# Fitting a nanobody to ApaG, one swap at a time

A histidine sits in a loop of ApaG, a Co2+/Mg2+ efflux protein from Phycisphaerae, beside strands that mix hydrophobic and charged side chains. Its ring can both form hydrogen bonds and pack against a partner, here a 117-residue nanobody.

Target sequence: METEGSHNVVVEATPRFAPEHSDPKQGRWIFIYRIRIENQSEGPVRVLVRHWEIVDADGDKNIIDDEGVVGCQPRLDPGETFEYESFCALPTEWGTMEGHYMAEDRYGQPMQVQIPRMHLHP

Starting nanobody: QWQLVESGGGLVQAGGSLRLSCTASGFTIRDAIMGWYRQTAGNEREWVAFIGFSGTANYADSVKGRFTISRDNAKNTVYLQMNSLKPEDTAVYYCAAGHVGRDSPSWGQGTPVTVSS

Computed backbone of the complex, before any changes:
């Protein structure tokens, strides 16, 4: 479990290797990850966009820019948490994922919330 | 072939309840993030709820406290229990599966829900 945050919004990221979904002989390593976002700030926060940077063992980088989290843009009141699972497919046995959310405060002002680096390995 | 079939929609009075079901064939929902979306005429499809591999559920603000998503992996079925229904919940409700290792979700054909005042 790794933690990170910005502007009193804390992000935890916990990966696991999913052998049941993987096929190493075909170059497919699947990792399932759990994200927990907690708003420890004093006002509501709305998560708008996520940005992931995925680097495999060969150094090849893949960028993901998606609307919200799991296709939604959650609003978190103070003290509220949002927790979800997703997956990452690597062509190599190991790699890293890191990135950030773009969010906005109650006034619509942008804020960047860091996501801790995940080390993906069997 | 992967398929999702929704059921349980219909006409209900405001304040009433409905339970939607979504049964999968061709794959096990154990290998998918499952969700419910809804669409009104002339608008884009909006997220309602989703449930992860371990059963962690998340809800749109507009339905929190009223709707409950659940999964029964043994029956290969996902449910949406809708309580305290309001006229603004009127929509076609779609089941979706986000398959592990695939870029594209599977969608059902939808089940209409009408909430009358």
């Amino acid at each position: 479990m790794e933690t990170e945050g910005s502007h009193n919004v804390v992000v935890e990221a916990t990966p696991r290797f999913a052998p049941e979904h993987s096929d190493p002989k075909q170059g497919r390593w699947i990792f399932i990850y759990r994200i927990r976002i907690e708003n420890q700030s004093e006002g509501p926060v709305r998560v708008l966009v996520r940005h992931w940077e995925i680097v495999d063992a060969d150094g090849d980088k893949n960028i993901i820019d998606d609307e919200g989290v799991v296709g939604c843009q959650p609003r978190l009141d103070p003290g509220e948490t949002f927790e979800y699972e997703s997956f990452c497919a690597l062509p190599t046995e190991w790699g890293t994922m890191e990135g950030h959310y773009m969010a906005e405060d109650r006034y619509g002002q942008p804020m960047q919330v860091q996501i801790p680096r995940m080390h993906l390995h069997p | 072939q992967w398929q999702l079939v929704e059921s349980g929609g219909g006409l209900v009075q405001a304040g009433g309840s409905l339970r939607l079901s979504c049964t999968a064939s061709g794959f096990t929902i154990r290998d998918a993030i499952m969700g419910w979306y809804r669409q009104t005429a002339g608008n884009e499809r909006e997220w309602v709820a989703f449930i992860g591999f371990s059963g962690t559920a998340n809800y749109a603000d507009s339905v929190k406290g009223r709707f409950t998503i659940s999964r029964d992996n043994a029956k290969n079925t996902v449910y949406l229990q809708m309580n305290s229904l309001k006229p603004e919940d009127t929509a076609v409700y779609y089941c979706a599966a986000g398959h592990v290792g695939r870029d594209s979700p599977s969608w059902g054909q939808g089940t209409p829900v009408t909430v009358s005042s």

All structures and effects described here come from computation and not from experiment. Residues are numbered sequentially along each chain, without an antibody numbering scheme. Each step makes one swap in the running best, which is initially the starting nanobody.

## Step 1: p.Asn58Met

In the prediction, p.Asn58Met appears highly detrimental to binding. The binder's Asn58, in CDR2, rests against target Phe82 and hydrogen-bonds to the backbone of target Glu83. Methionine lacks the amide that makes this bond, which may be why the variant has no reliable placement on the target. Asparagine stays.

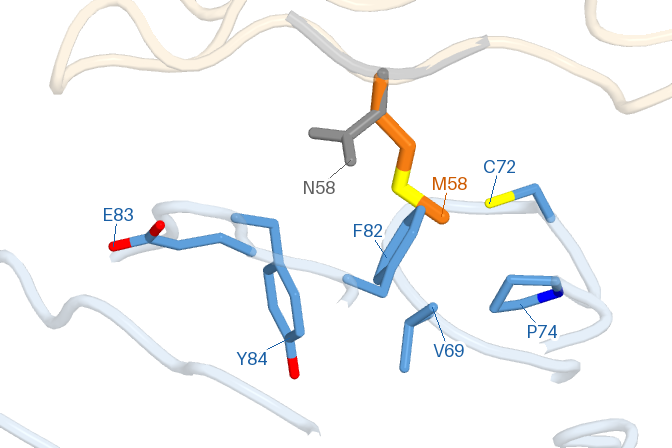
The p.Asn58Met variant is laid onto the earlier pose near target Phe82, Glu83 and Tyr84, with the old side chain gray, the new one orange and target residues blue. Here and below, any dashes link polar atoms that lie close in one sampled model; only those that persist from model to model count as bonds in the text.

## Step 2: p.Phe53Arg

The swap p.Phe53Arg is predicted to make a much looser binder than the running best. Phe53, in CDR2, lies against target Ile32 and Glu85 and makes a backbone hydrogen bond to the latter. Arginine might seem a natural partner for a glutamate, but no convincing complex emerges, suggesting that charge cannot replace the ring's packing. The swap is dropped.

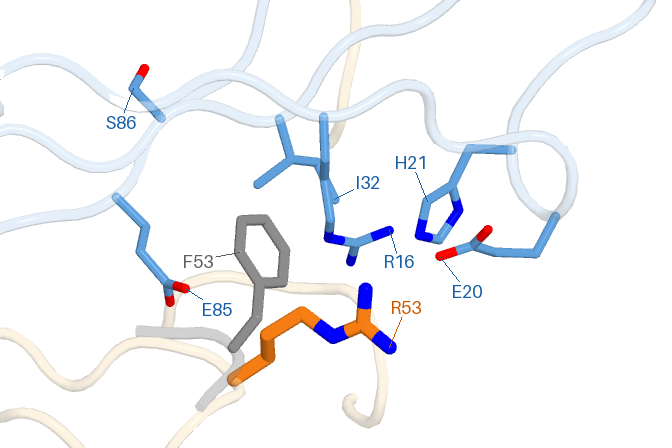
The p.Phe53Arg variant is overlaid on the earlier pose beside target His21, Ile32 and Glu85.

## Step 3: p.Phe53Lys

Following p.Phe53Lys, the modelled complex shows severely impaired binding. Lysine offers target Ile32 a flexible chain with a charged tip in place of a broad nonpolar face. Its placement is uncertain too, plausibly for the same reason as arginine's, and Phe53 remains.

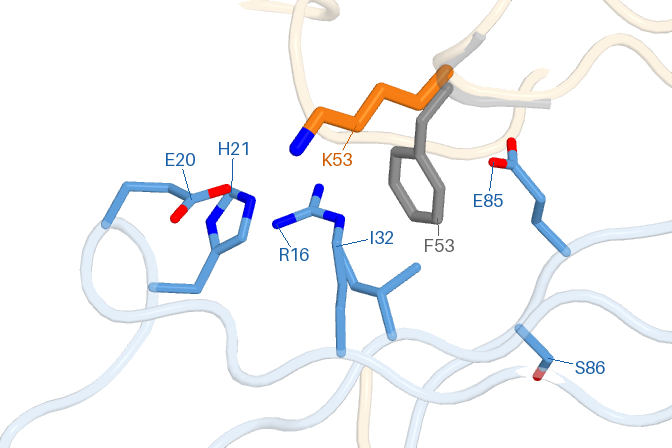
The p.Phe53Lys variant is superimposed on the earlier pose near target His21, Ile32 and Glu85.

## Step 4: p.Ser104Arg

Predicted affinity for p.Ser104Arg is improved. Neither serine nor arginine at this CDR3 position keeps a lasting contact with the target. Elsewhere, binder Phe53 gains packing against target His21 and Phe87 and loses it against Glu85. Binder Asp31 and Phe50 stop packing against target His21 and Phe82, respectively. These mixed shifts do not clearly explain the gain, but Arg104 joins the running best.

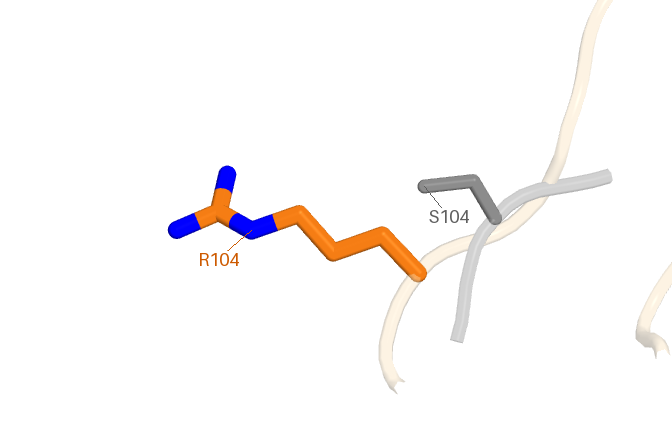
The p.Ser104Arg swap is shown with no target residue near enough to draw.

## Step 5: p.Asp31Ser

Introducing p.Asp31Ser is expected to lower binding sharply. Asp31, in CDR1, hydrogen-bonds to target His21, the loop histidine. Serine can form hydrogen bonds too, but it is shorter and uncharged, and may be unable to sustain this one. The variant has no dependable docking position, so aspartate is kept.

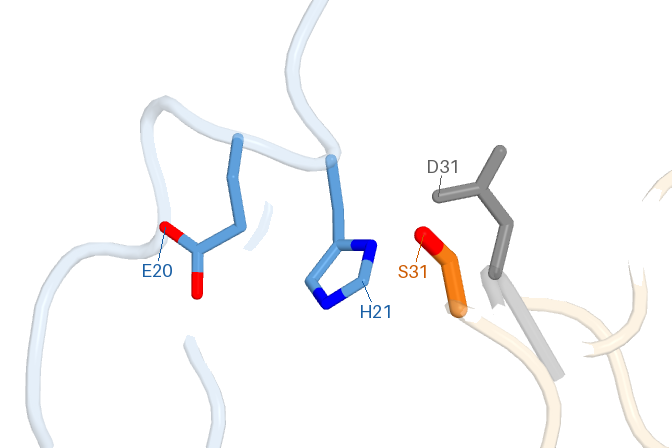
The p.Asp31Ser variant is laid onto the earlier pose beside target Glu20 and His21.

## Step 6: p.Asn58Leu

As modelled, p.Asn58Leu appears very harmful to binding. Leucine is about the size of asparagine and could in principle lie against target Phe82, but its side chain cannot bond to the Glu83 backbone. No trustworthy complex results, which suggests that size alone is insufficient here. Asn58 is retained.

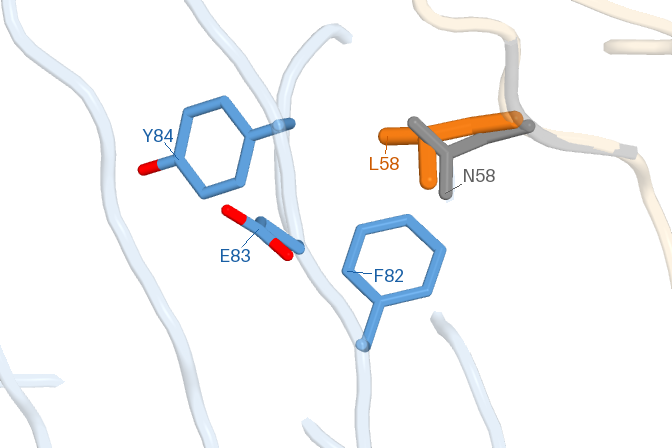
The p.Asn58Leu variant is overlaid on the earlier pose near target Phe82, Glu83 and Tyr84.

## Step 7: p.Asn58Met alongside Arg104

With Arg104 now present, p.Asn58Met is predicted to make the nanobody a far looser binder than the running best. Again the amide that bonds to the backbone of target Glu83 is removed, and again the binding geometry is unresolved. The CDR3 change does not compensate, and the swap is discarded.

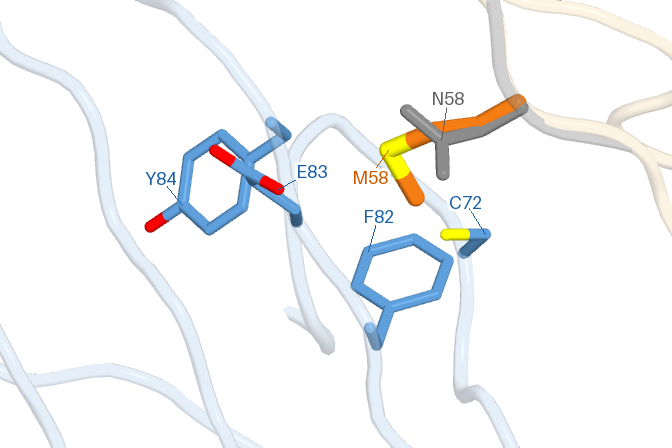
The p.Asn58Met variant is placed on the earlier pose near target Cys72, Phe82, Glu83 and Tyr84.

## Step 8: p.Phe53Thr

After p.Phe53Thr, the complex shows greatly weakened binding in the prediction. In the running best, Phe53 spans target His21, Ile32 and Phe87. Threonine adds no charge, yet this variant also lacks a credible placement, probably because its short branched side chain cannot bridge those three residues. The ring stays.

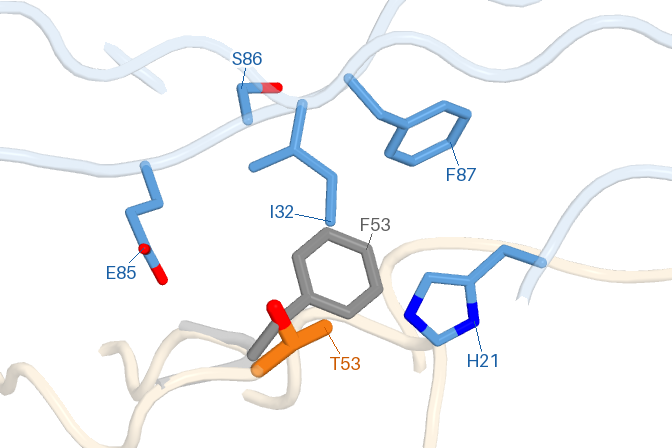
The p.Phe53Thr variant is superimposed on the earlier pose beside target His21, Ile32 and Phe87.

## Step 9: p.Arg30Phe

Computed affinity improves with p.Arg30Phe. The binder's Arg30, in CDR1, only grazes target His21, whereas phenylalanine settles against both Glu20 and His21. A flat, rigid ring seems to cover this loop better than a flexible cation, despite the acidic neighbour. Phe30 is carried forward.

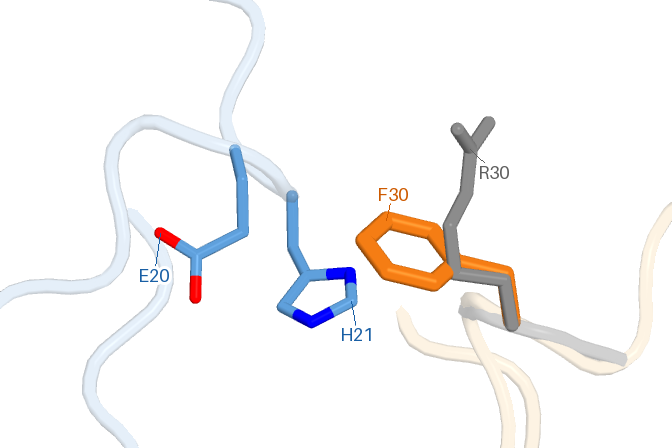
The p.Arg30Phe swap is shown beside target Glu20 and His21.

## Step 10: p.Phe30Ser

Introducing p.Phe30Ser is predicted to lower binding. Serine gives up the packing against target Glu20 and His21, leaving only a glancing contact with the histidine. This suggests that the previous gain comes from adding the ring, beyond any effect of removing arginine. Phe30 remains.

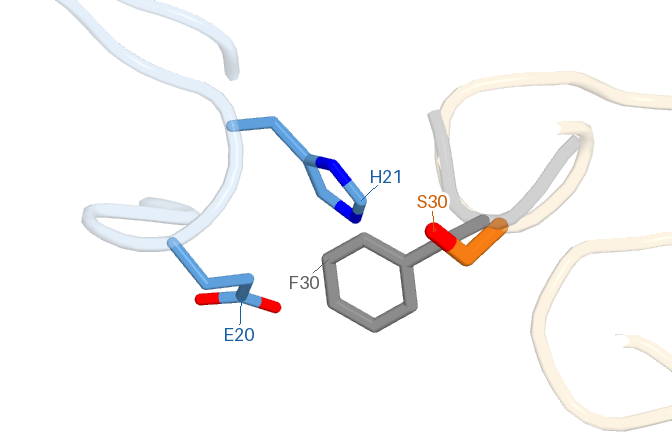
The p.Phe30Ser swap is drawn with target Glu20 and His21.

## Step 11: p.Ser54Arg

In the model, p.Ser54Arg appears strongly detrimental to binding. Ser54, in CDR2, holds target Glu85 through both backbone and side-chain hydrogen bonds. Arginine complements that residue's charge but may be too bulky for so close an approach. The variant cannot be placed with confidence, and serine is kept.

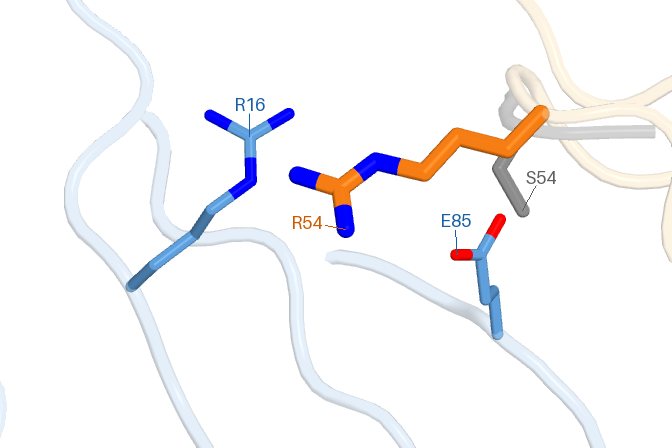
The p.Ser54Arg variant is laid onto the earlier pose near target Arg16 and Glu85.

## Step 12: p.Val100Ser

The swap p.Val100Ser is expected to give a much looser binder than the running best. Val100, in CDR3, nestles against target His21, Ile30 and Phe87; serine keeps the last two contacts but loses His21. Binder Ile33 gains contact with target Val69, while binder Lys64 loses its salt bridge to target Glu80. A small polar side chain probably suits valine's largely nonpolar surroundings poorly. Val100 stays.

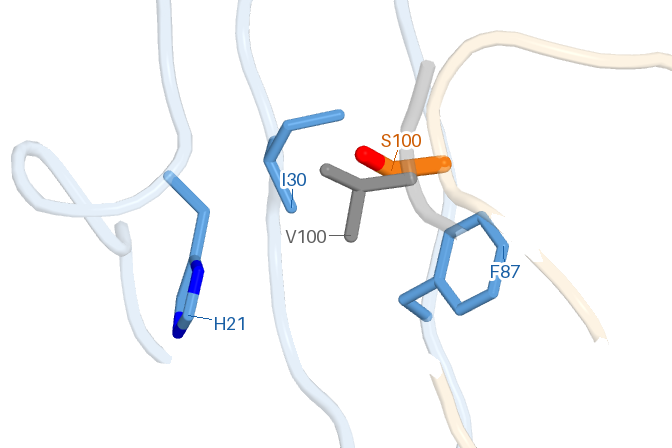
The p.Val100Ser swap is shown among target His21, Ile30 and Phe87.

## Step 13: p.Thr56Leu

Following p.Thr56Leu, the modelled complex shows improved binding. In the running best, Thr56 of CDR2 merely brushes target Arg34, Glu83 and Glu85. Leucine reaches farther and lies against target Glu83 and Tyr84, so the gain plausibly comes from covering more of this strand. Leu56 enters the running best.

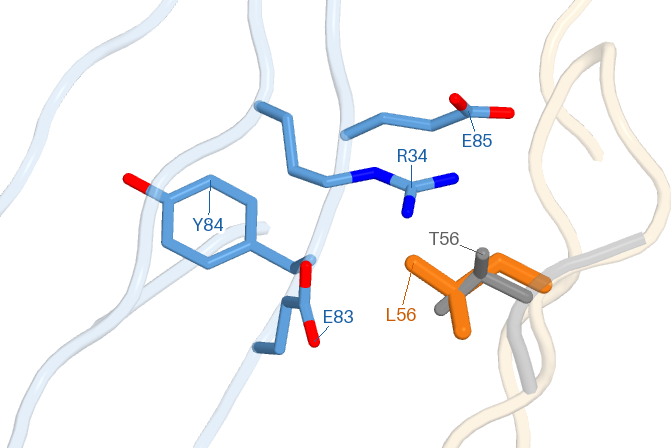
The p.Thr56Leu swap is drawn with target Arg34, Glu83, Tyr84 and Glu85.

## Step 14: p.Gly101Leu

Predicted affinity for p.Gly101Leu is essentially unaltered. Gly101, in CDR3, hardly reaches target Arg28, while leucine packs against it. Contact with a flexible loop arginine may be worth little, or may be offset by the loss of glycine's backbone freedom. The running best keeps glycine.

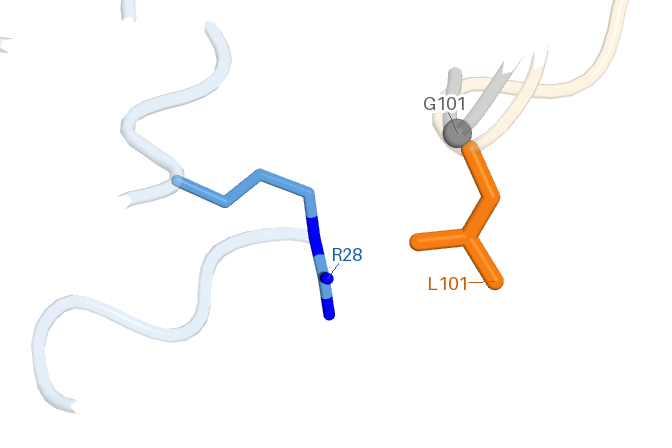
The p.Gly101Leu swap is shown next to target Arg28.

## Step 15: p.Asn58Asp

Introducing p.Asn58Asp is expected to reduce binding drastically. Aspartate nearly preserves asparagine's shape but replaces its hydrogen-bond donor with a charged oxygen. No reliable complex is obtained, perhaps because the bond to the backbone of target Glu83 needs that donor, or because this acidic strand repels the charge. Asn58 stays.

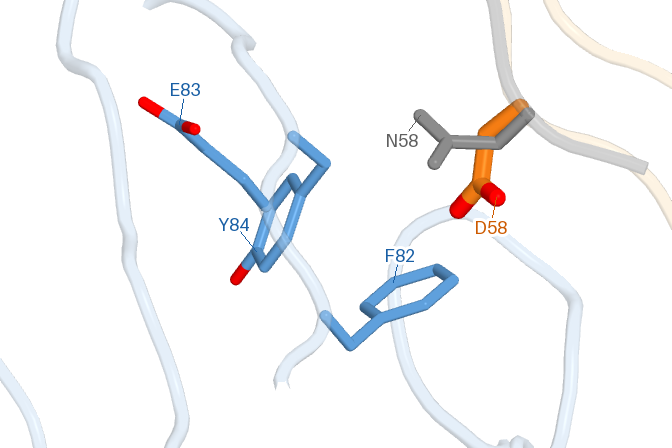
The p.Asn58Asp variant is overlaid on the earlier pose beside target Phe82, Glu83 and Tyr84.

## Step 16: p.Phe53Asn

By computation, p.Phe53Asn appears severely damaging to binding. Asparagine's amide is planar, but it is probably too small and polar to replace a ring against target His21, Ile32 and Phe87. As with arginine, lysine and threonine here, the binding arrangement is left uncertain. Phenylalanine is retained.

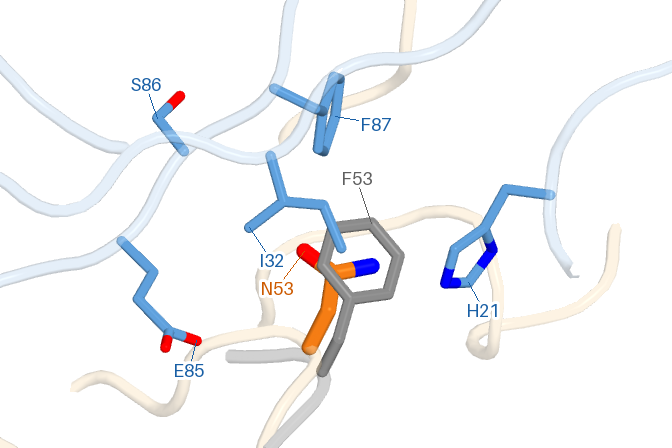
The p.Phe53Asn swap is shown near target His21, Ile32, Glu85 and Phe87.

## Step 17: p.Val100Tyr

Relative to the running best, p.Val100Tyr is predicted to make a looser binder. Tyrosine preserves the packing against target His21, Ile30 and Phe87, reaches Arg28, and hydrogen-bonds to both the backbone and side chain of His21. Binder Phe50 and Leu56 also gain packing against target Phe82 and Glu85, respectively. These added contacts do not explain the decline, though accommodating the larger ring may impose strain. Valine remains.

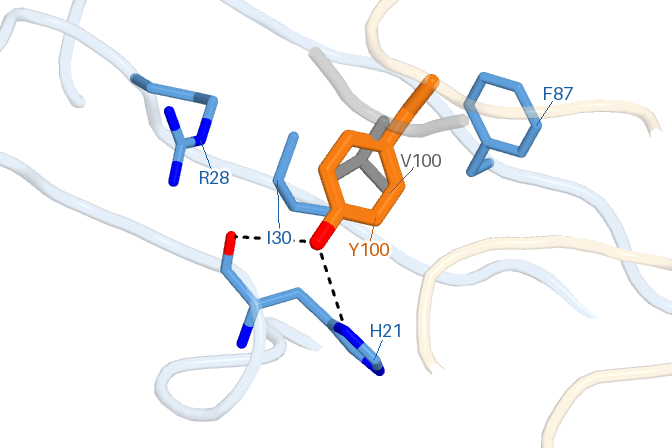
The p.Val100Tyr swap is drawn among target His21, Arg28, Ile30 and Phe87.

## Step 18: p.His99Trp

Following p.His99Trp, the computed complex shows impaired binding. Both histidine and tryptophan at this CDR3 position only skim target Phe87, while binder Phe50 gains contact with target Phe82. The contacts offer no clear cause for the loss, and His99 is kept.

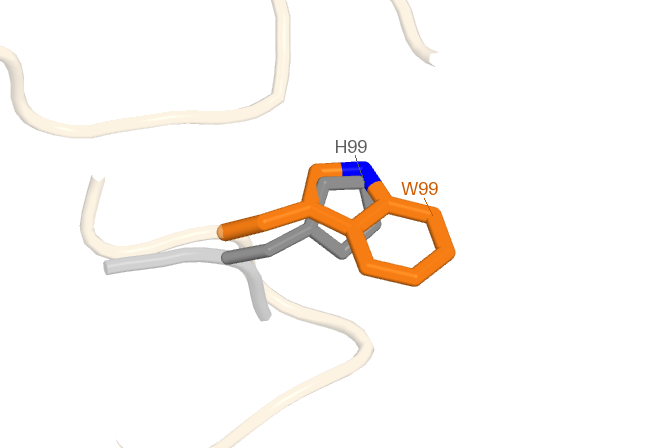
The p.His99Trp swap is shown with no target residue within drawing range.

## The design with p.Arg30Phe, p.Thr56Leu and p.Ser104Arg

The best design overall carries these three swaps and is predicted to bind far better than the starting nanobody.

Final sequence: QWQLVESGGGLVQAGGSLRLSCTASGFTIFDAIMGWYRQTAGNEREWVAFIGFSGLANYADSVKGRFTISRDNAKNTVYLQMNSLKPEDTAVYYCAAGHVGRDRPSWGQGTPVTVSS

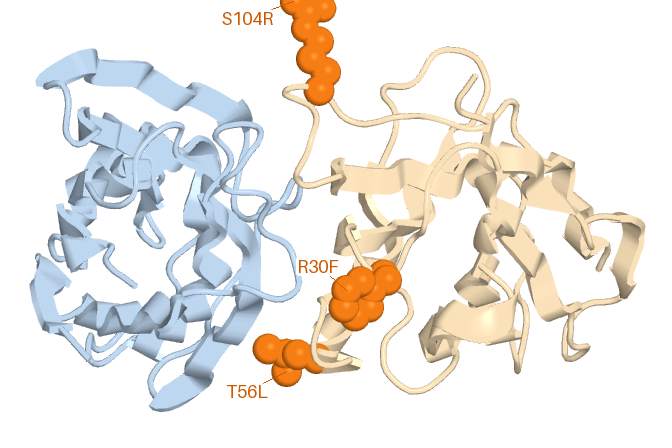
The whole final complex is shown with the target pale blue, the binder pale orange and the side chains that differ from the start as orange spheres.

## What ApaG wants from a binder

Around target His21, the predictions favor nonpolar packing combined with a hydrogen bond from binder Asp31. Binder Phe30 covers target Glu20 and His21, binder Phe53 bridges target His21, Ile32 and Phe87, and the compact Val100 fits against target His21, Ile30 and Phe87.

Along the target strand from Phe82 to Glu85, they favor a small hydrogen-bonding serine at binder position 54, a hydrophobic leucine at 56 and asparagine's neutral amide at 58. Binder Ile33, Trp47 and Phe50 add packing against target Phe87, Cys72 and Val70, respectively, although no swap tests them. Arginine is favored over serine at binder position 104 without an evident contact to account for it.

The predictions argue against charged or small polar replacements for Phe53, serine at 30, 31 or 100, arginine at 54, and methionine, leucine or aspartate at 58. Nearby target glutamates are not reason enough to add positive charge. Nor is extra bulk in CDR3 reliably useful: leucine at 101 leaves predicted binding about the same, while tryptophan at 99 and tyrosine at 100 weaken it.